# Minibinder variants against a Pre-C2HC domain-containing protein

The target was a Pre-C2HC domain-containing protein from Entelegynae.

Target sequence: MSNEAAANGSSSEGELDDLDCLNFPGDVDWSSTLVLRCDPKGAPYNMSDVVNALFHVVRRNEVFNLGPTFLNHAYTLSFKTTFAMENFVKFTRNPRFKGIKVKGQTCSLVRVPSKCVTVKVRNIPLEVDSVHIVSILKQYGTVVKTELIKSNFRGWFHVYTNERKFDLFLKSNVQVSDLPYGIEVKGLYGGVSVEERNPKCLECFYSGHKGDVCEYPGCILYKSK

Starting binder sequence: NNYGDDDEEADEMVEKAVYLFGEAEELDKEFTREFLKYRGAEKHFDIVVEVLKKVIKARKEAQ

Predicted structure:
């Protein structure tokens, strides 16, 4: 027998790792779901406390579900549409918003971590069937879409390249950072890039975003407005 | 929405805005407008701001 005593909080070096123990199966659409996470030190937070705090902010007719998790400081808040969720997030992320307070404690809204990622595989000739690439990717998740990429060279738009896109629902224990940067298929080495994996911004040279969506205050693209 | 739905909606928005903003150090009109835009209730901006001014002033004077 093992006392799989979940860490009693001793792993707290400044990260919100407690949400990692929540299970969000990869074959469910979580794109309209948020996690409301309150300070664990103020736990427990009753449903009535959460309802009262949300009542004053969220458009209730856009909410599909509000439910507890097994963490006594975290609730799921799902919306009828992703558009409704995004509007709520946009409002709550305004720096002037002081936050949702439950029992006087400011709570955070966290997107269910994206479990659907787009993976590009390049440099594997199309003569190698995509099934061999999919079989490698299966260790990380479920491939739900495969797409061949056509050339963007003038006069060659109908010609396929050796790049492929895969939409992949990650397994619950797999993070985007666990995905490889390269794979070997039939003795051939291919490069792997993941759209949501922390790219390096060419404008500010920090990681975590691309230059065209950079909101870093020192970024030339952000300030050009 | 003829039967005073606007009056009921205005009362509702005032209640929510007072809850969210009534303890603010100063009235933030621009952000109050953004809240009402999110709620689809911008037509109530003037009355919400009027009430918030009174609530904030009253709270400061009671301290």
């Amino acid at each position: 027998m093992s006392n799989e005593a979940a860490a009693n909080g001793s792993s707290s070096e400044g990260e919100l790792d407690d949400l990692d123990c929540l299970n969000f199966p990869g074959d469910v659409d979580w794109s309209s779901t948020l996690v409301l996470r309150c300070d664990p030190k103020g736990a427990p937070y009753n449903m009535s406390d959460v309802v009262n705090a949300l009542f004053h902010v969220v458009r209730r007719n856009e909410v599909f579900n509000l439910g507890p998790t097994f963490l006594n400081h975290a609730y799921t808040l799902s919306f009828k549409t992703t558009f409704a969720m995004e509007n709520f997030v946009k409002f709550t992320r305004n720096p002037r918003f002081k936050g949702i307070k439950v029992k006087g404690q400011t709570c955070s809204l966290v997107r269910v971590p994206s479990k659907c990622v787009t993976v590009k595989v390049r440099n594997i000739p199309l003569e190698v069937d995509s099934v061999h690439i999919v079989s490698i990717l299966k260790q990380y998740g479920t491939v739900v879409k495969t797409e061949l990429i056509k050339s963007n060279f003038r006069g060659w738009f109908h010609v396929y390249t050796n790049e492929r896109k895969f939409d992949l629902f990650l397994k619950s224990n797999v993070q985007v950072s666990d995905l490889p940067y390269g794979i070997e298929v039939k003795g051939l080495y291919g490069g792997v890039s993941v759209e949501e994996r922390n790219p390096k911004c060419l404008e500010c040279f920090y990681s975590g975003h691309k230059g065209d969506v950079c909101e870093y205050p020192g970024c030339i693209l952000y300030k050009s407005k | 929405n003829n039967y005073g739905d606007d009056d009921e909606e205005a009362d509702e928005m005032v209640e929510k805005a007072v809850y969210l903003f009534g303890e603010a150090e100063e009235l933030d009109k621009e952000f109050t407008r953004e809240f009402l835009k999110y709620r689809g209730a911008e037509k109530h901006f003037d009355i919400v701001v009027e009430v918030l001014k009174k609530v904030i002033k009253a709270r400061k004077e009671a301290q």

All structures and outcomes here came from computational prediction rather than measurement, so real binding may differ.

1. The first round combined K16F and F31Y. In the binder's first helix, Lys16 hydrogen-bonded to the backbone of target Phe55 and rested on His56, near the like-charged Arg60. In its second helix, Phe31 lay against target Phe91, Asn94, Arg96 and Phe97. The pair underperformed the starting design in silico. No reliable binding pose emerged. Losing the lysine's hydrogen bond or pushing a hydroxyl into a partly aromatic patch could have been responsible, but the mutations were not separated.

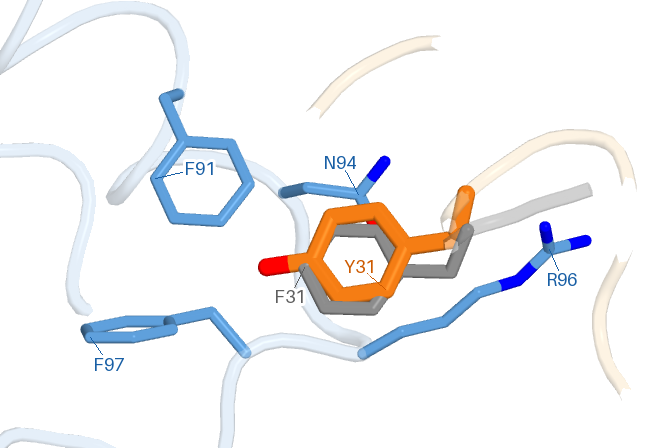
F31Y beside target Phe91, Asn94, Arg96 and Phe97, with the old side chain in gray, the new one in orange and target residues in blue. Here and below, any dashes link polar atoms that lie close in one sampled model; the text follows the consensus of the predictions, so the two can differ.

2. F31L was made alone on the starting design, replacing the ring that met target Phe91, Asn94, Arg96 and Phe97. Predicted affinity rose, and this variant became the current lead. Leucine kept those neighbors, while binder Phe21 gained contact with target Phe97 and binder Glu30 lost its salt bridge to target Arg96. The smaller hydrophobic side chain may have let the two helices settle more closely around Phe97.

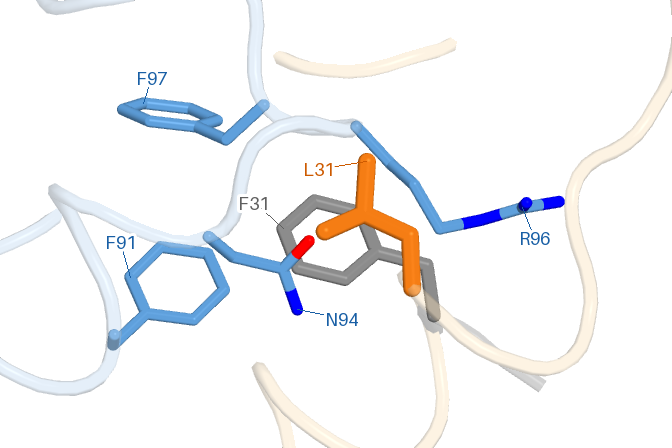
F31L with target Phe91, Asn94, Arg96 and Phe97.

3. Next came D28E, E30R and Y38R. The binder's loop residue Asp28 formed a salt bridge with target Arg96, which binder Glu30 only grazed. Tyr38, on the second helix, contacted target Val58, Arg59, Asn87, Phe88 and Phe91 and hydrogen-bonded to the Arg59 backbone. The calculation strongly disfavored this combination and could not place the binder with confidence. Plausibly, it removed an aromatic anchor while bringing positive charges toward target arginines, though no single mutation could be blamed.

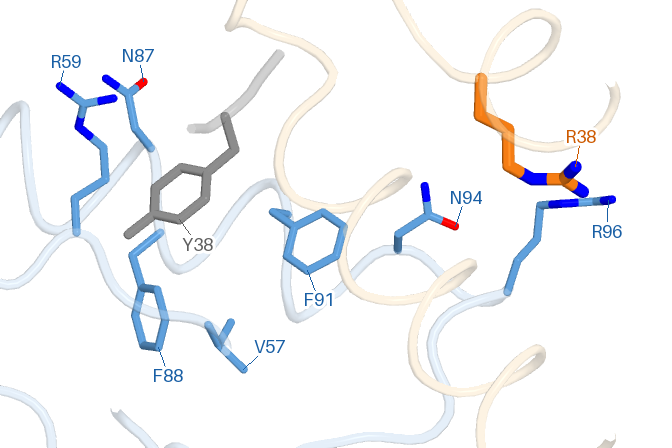
Y38R overlaid on the earlier pose, with target residues including Arg59, Asn87, Phe88 and Phe91.

4. Y19R replaced a tyrosine in the binder's first helix that leaned on target His56. The predicted effect was strongly negative, and the binding geometry became uncertain. A flat ring can cover a histidine with little loss of freedom, and a flexible, charged arginine probably could not supply the same fit.

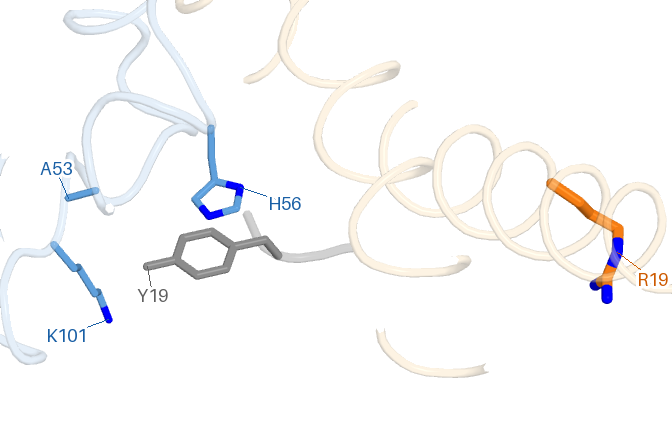
Y19R superimposed on the earlier pose, near target Ala53, His56 and Lys101.

5. F21L changed the first-helix phenylalanine that touched target Phe97 in the current lead. Predicted affinity fell sharply. There was no dependable pose to inspect, but leucine is still hydrophobic, so the result suggested that this position needed the reach or flat face of an aromatic ring.

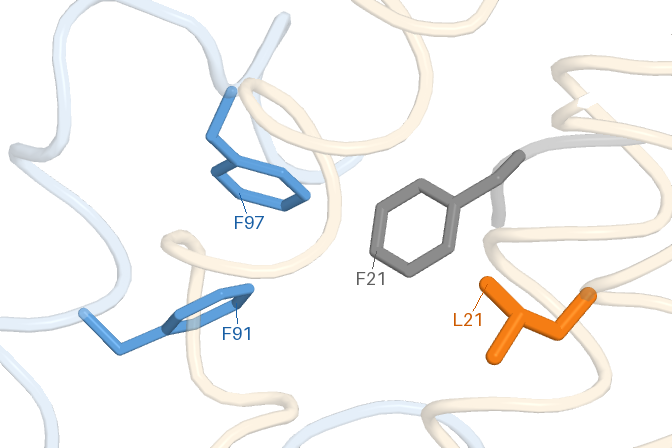
F21L placed on the earlier pose, beside target Phe91 and Phe97.

6. E34I altered a second-helix glutamate that made only glancing contact with target Phe91 and Asn94. The mutation was expected to hurt badly, and it left the binder without a well-defined placement. Those faint contacts did not explain so large an effect. One possibility was that glutamate supported the helix better than beta-branched isoleucine.

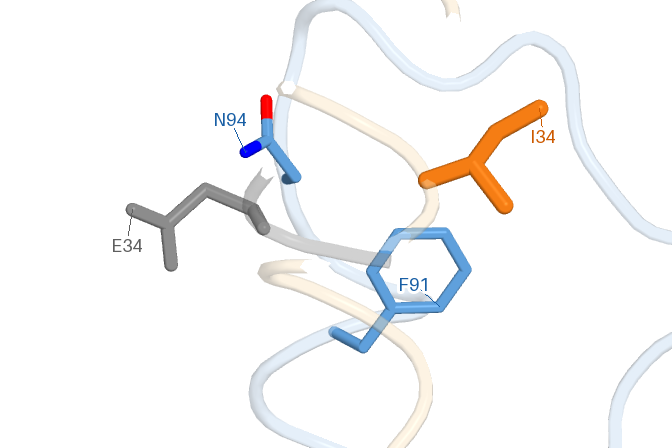
E34I overlaid on the earlier pose, with target Phe91 and Asn94.

7. K16E and D28M were tried together. Binder Lys16 touched target His56 and donated a hydrogen bond to the Phe55 backbone, while binder Asp28 paired with target Arg96. This variant underperformed the current lead by a wide margin in silico, with no trustworthy arrangement of the complex. Glutamate cannot replace lysine as a donor, and methionine cannot form a salt bridge, so either loss might have mattered.

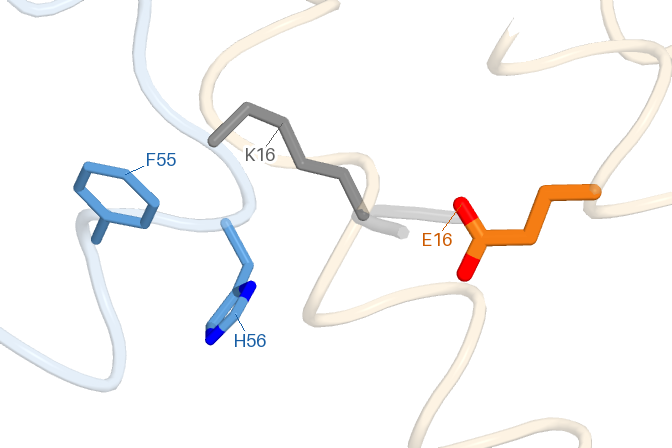
K16E superimposed on the earlier pose, next to target Phe55 and His56.

8. This round paired L31M with R39F, both in the second helix. Binder Leu31 sat among target Phe91, Asn94, Arg96 and Phe97. Binder Arg39 hydrogen-bonded to the backbone of target Val57 and Val58 and lay along Arg59. The predicted effect was negative. Met31 kept the same neighbors, and Phe39 touched target Val57, Val58 and Arg59, retaining a main-chain hydrogen bond to the last. Binder Glu15 reached target His56 and binder Glu30 regained its salt bridge, but binder Leu20 and Phe21 lost hold of target His56 and Phe97, respectively. That lost packing may have outweighed the gains.

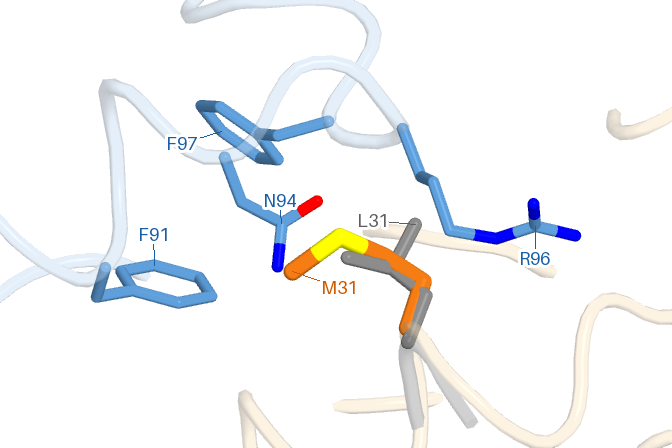
L31M among target Phe91, Asn94, Arg96 and Phe97.

9. E8Y, E9S and K16R came as a set. The binder's loop residues Glu8 and Glu9 had no lasting target contacts, whereas Lys16 engaged target His56 and the Phe55 backbone. The calculation favored the set, and all three mutations joined F31L in the current lead. Tyr8 brushed target Arg60, and Ser9 found no regular partner. Arg16 lay against target Phe55 and His56 despite the nearby charge of Arg60, while binder Arg39 lost its hydrogen bond to target Val58. Broader packing by arginine or a less acidic loop could have helped, but the credit belonged to the group.

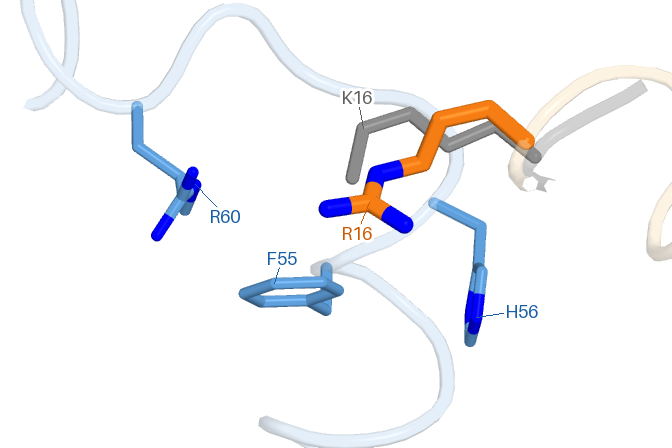
K16R with target Phe55, His56 and Arg60.

10. L31M was now tested alone, at the leucine nestled against target Phe91, Asn94, Arg96 and Phe97. Predicted affinity fell, so leucine stayed. Methionine reached the same residues, leaving the contacts uninformative about the cause. Its longer, more flexible chain may have fitted less snugly than compact, branched leucine.

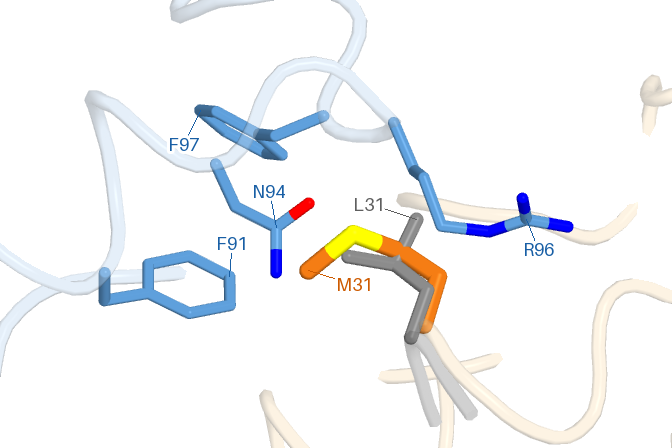
L31M against target Phe91, Asn94, Arg96 and Phe97.

11. Y38Q exchanged the binder tyrosine that spanned target Val58, Arg59, Asn87, Phe88 and Phe91 and hydrogen-bonded to the Arg59 backbone. It was heavily disfavored by the calculation, which produced no convincing pose. Glutamine can still form hydrogen bonds, so the missing aromatic surface was the likelier problem. That reading also fitted round 3, where arginine occupied this position.

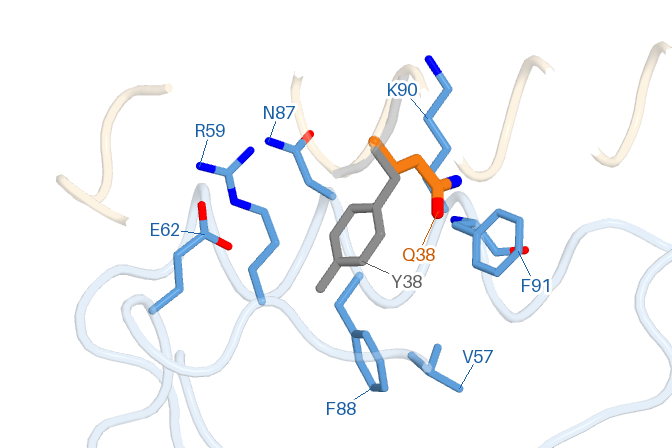
Y38Q placed on the earlier pose, with target residues including Val57, Arg59, Asn87, Phe88 and Phe91.

12. R16E, L20V and L31F were combined. Binder Arg16 contacted target Phe55 and His56, binder Leu20 covered target His56 and Val57, and binder Leu31 occupied the patch around target Phe91 and Phe97. Predicted affinity dropped steeply, and the binder's position could not be established. Shorter side chains at 16 and 20 may have weakened the first helix's packing, although the charge reversal and the added bulk at 31 were also candidates.

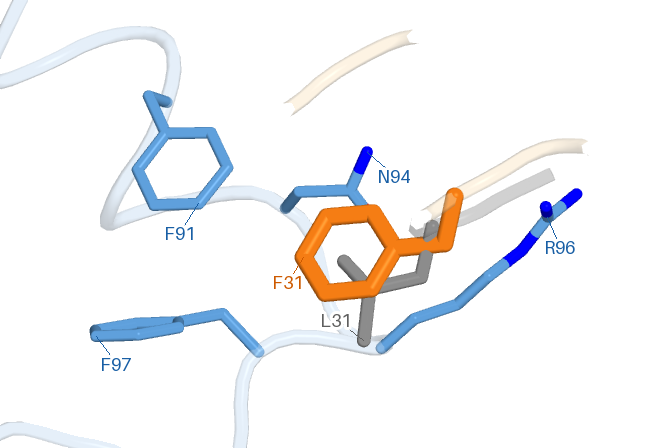
L31F beside target Phe91, Asn94, Arg96 and Phe97.

13. D11E accompanied R39M. Asp11, in the binder's first helix, had no persistent target partner. Binder Arg39 hydrogen-bonded to the target Val57 backbone and held Arg59 through both packing and a main-chain hydrogen bond. The pair outperformed the current lead in silico and was carried forward. Glu11 remained unengaged, and Met39 kept the Arg59 interactions but not the bond to Val57. Binder Tyr8 now rested on target Arg60 and bonded to its backbone, and binder Arg16 bonded to the target Phe55 backbone. Binder Tyr38 gave up its contact with target Val58 and its bond to the Arg59 backbone. Glutamate's greater helix preference or reduced positive charge beside Arg59 might have explained the gain, but neither mutation was isolated.

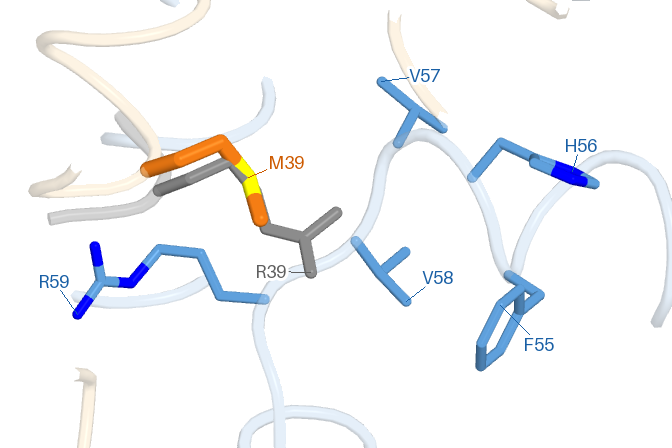
R39M with target Phe55, His56, Val57, Val58 and Arg59.

14. L31F alone restored the original residue where binder Leu31 met target Phe91, Asn94, Arg96 and Phe97. The reversal was expected to hurt. Phenylalanine preserved the local contacts, but binder Tyr19 parted from target Ala53, and binder Leu20 from target Val57 and Phe97. As in round 2, extra bulk here seemed to keep the first helix from seating fully.

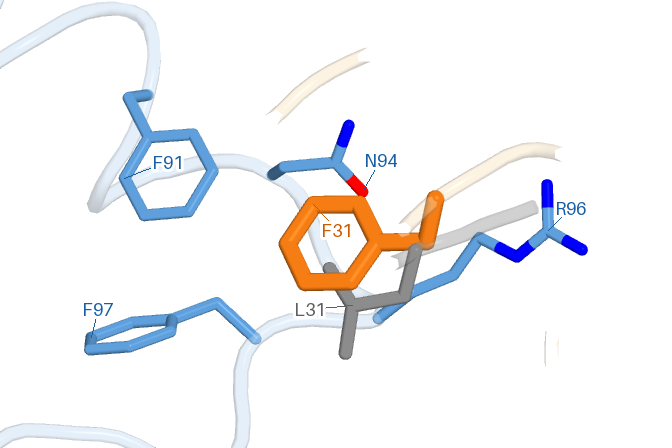
L31F among target Phe91, Asn94, Arg96 and Phe97.

15. Y3L changed a tyrosine in the binder's N-terminal loop that skimmed target Asn61. The predicted effect was roughly neutral, and the current lead was retained. Leu3 made no consistent contact, and binder Asp6 lost its salt bridge to target Arg59, suggesting that neither interaction contributed much.

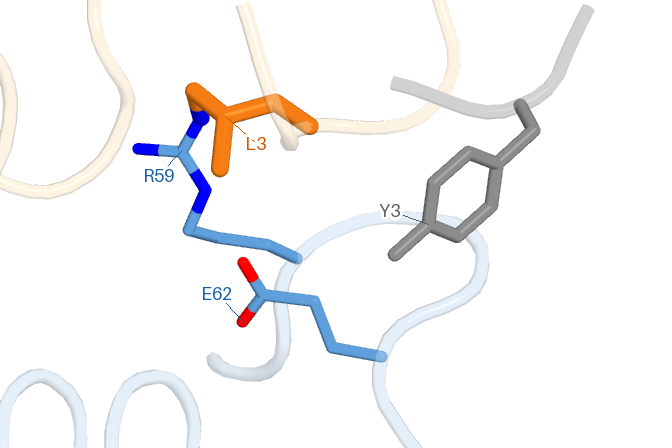
Y3L near target Arg59 and Glu62, with the previous binder overlaid on the new pose.

16. N1D replaced the binder's first residue, which lightly touched target Arg60 and Asn61. Predicted affinity was essentially unchanged, and the mutation was not kept. Asp1 formed no stable interaction with the target, perhaps because the chain end was too mobile to hold a salt bridge.

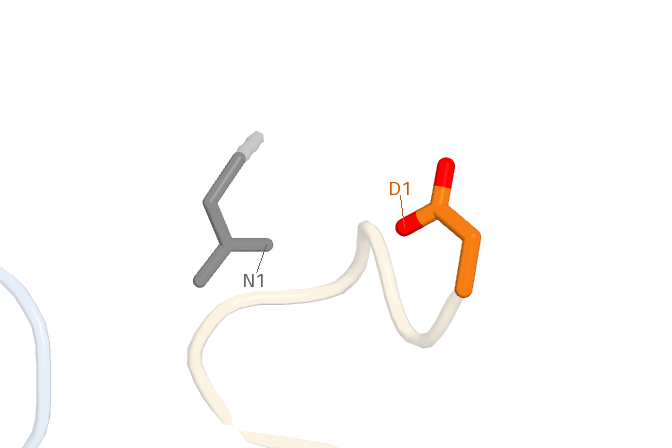
N1D, with the previous binder overlaid on the new pose and no target residue close enough to draw.

17. D5E lengthened a binder loop residue whose main chain hydrogen-bonded to target Arg60. The variant about matched the current lead in silico, so Asp5 remained. Glu5 had no sustained contact, and binder Leu20 slipped off target Phe97. Those interactions appeared dispensable in this setting.

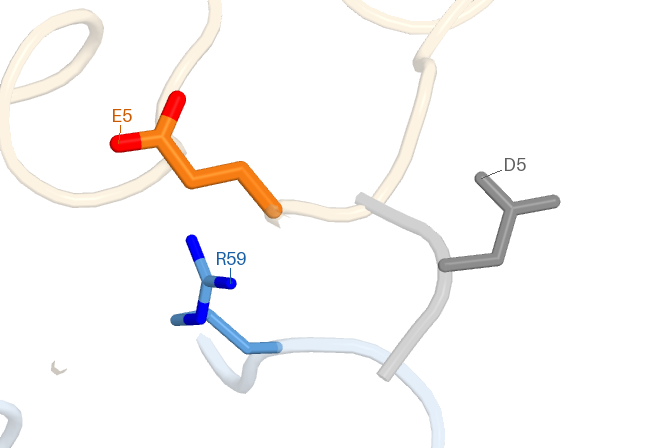
D5E near target Arg59, with the previous binder superimposed on the new pose.

18. E30I replaced a second-helix glutamate that only just reached target Arg96. The predicted effect was large and negative. Ile30 did not engage the target. Binder Glu15, Phe35 and Tyr38 gained contacts with target His56, Val57 and Val58, respectively, while binder Asp6 and Tyr8 lost theirs with target Arg59 and Arg60. The local contacts offered little explanation. As at position 34, exchanging a helix-friendly acid for isoleucine may have disturbed the helix or its attraction to a basic surface.

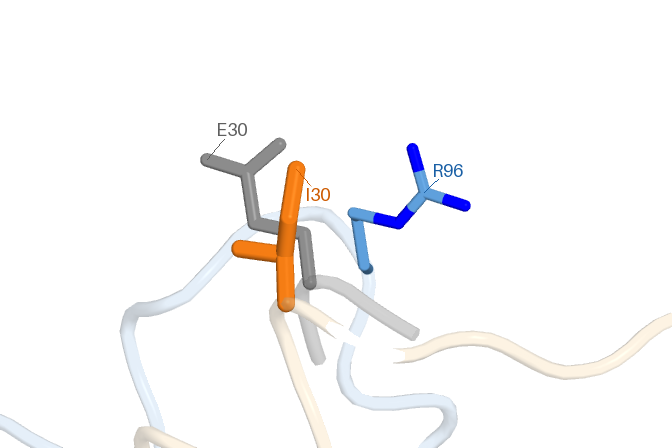
E30I beside target Arg96.

The best design overall came from round 13 and carried E8Y, E9S, D11E, K16R, F31L and R39M. It far outperformed the starting design in silico, and its interface was predicted with confidence.

Final binder sequence: NNYGDDDYSAEEMVERAVYLFGEAEELDKELTREFLKYMGAEKHFDIVVEVLKKVIKARKEAQ

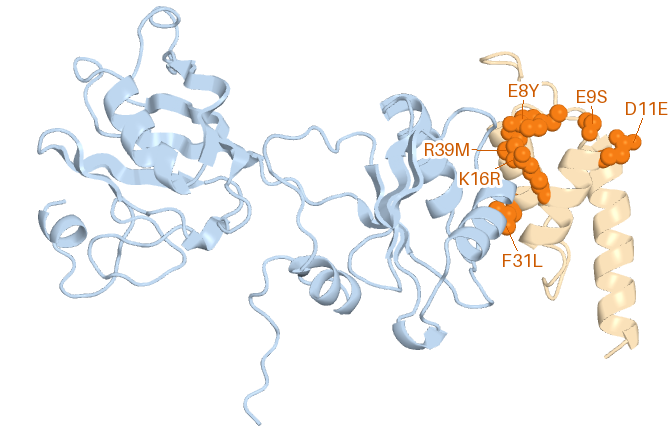
The whole final complex, with the target in pale blue, the binder in pale orange and side chains that differ from the start as orange spheres.

For this target, the predictions favored aromatic side chains at binder positions 19, 21 and 38. Tyr19 covered target Ala53 and His56, binder Phe21 met target Phe97, and binder Tyr38 spanned target Arg59, Asn87, Phe88 and Phe91. The nonaromatic replacement tested alone at each position sharply lowered predicted affinity. Binder position 31, against target Phe91 and Phe97, instead preferred compact leucine to phenylalanine or methionine.

Around that core, the favored design placed Arg16 against target His56 and the Phe55 backbone, and neutral Met39 along target Arg59, although both arrived with other mutations. Binder Asp6, Glu12 and Asp28 paired with target Arg59, Arg60 and Arg96, respectively, but their individual value was not isolated. The predictions argued against replacing binder Glu30 or Glu34 with isoleucine, however peripheral they looked, and more tentatively against glutamate or phenylalanine at 16. The changes tried at binder positions 1, 3 and 5 made little predicted difference.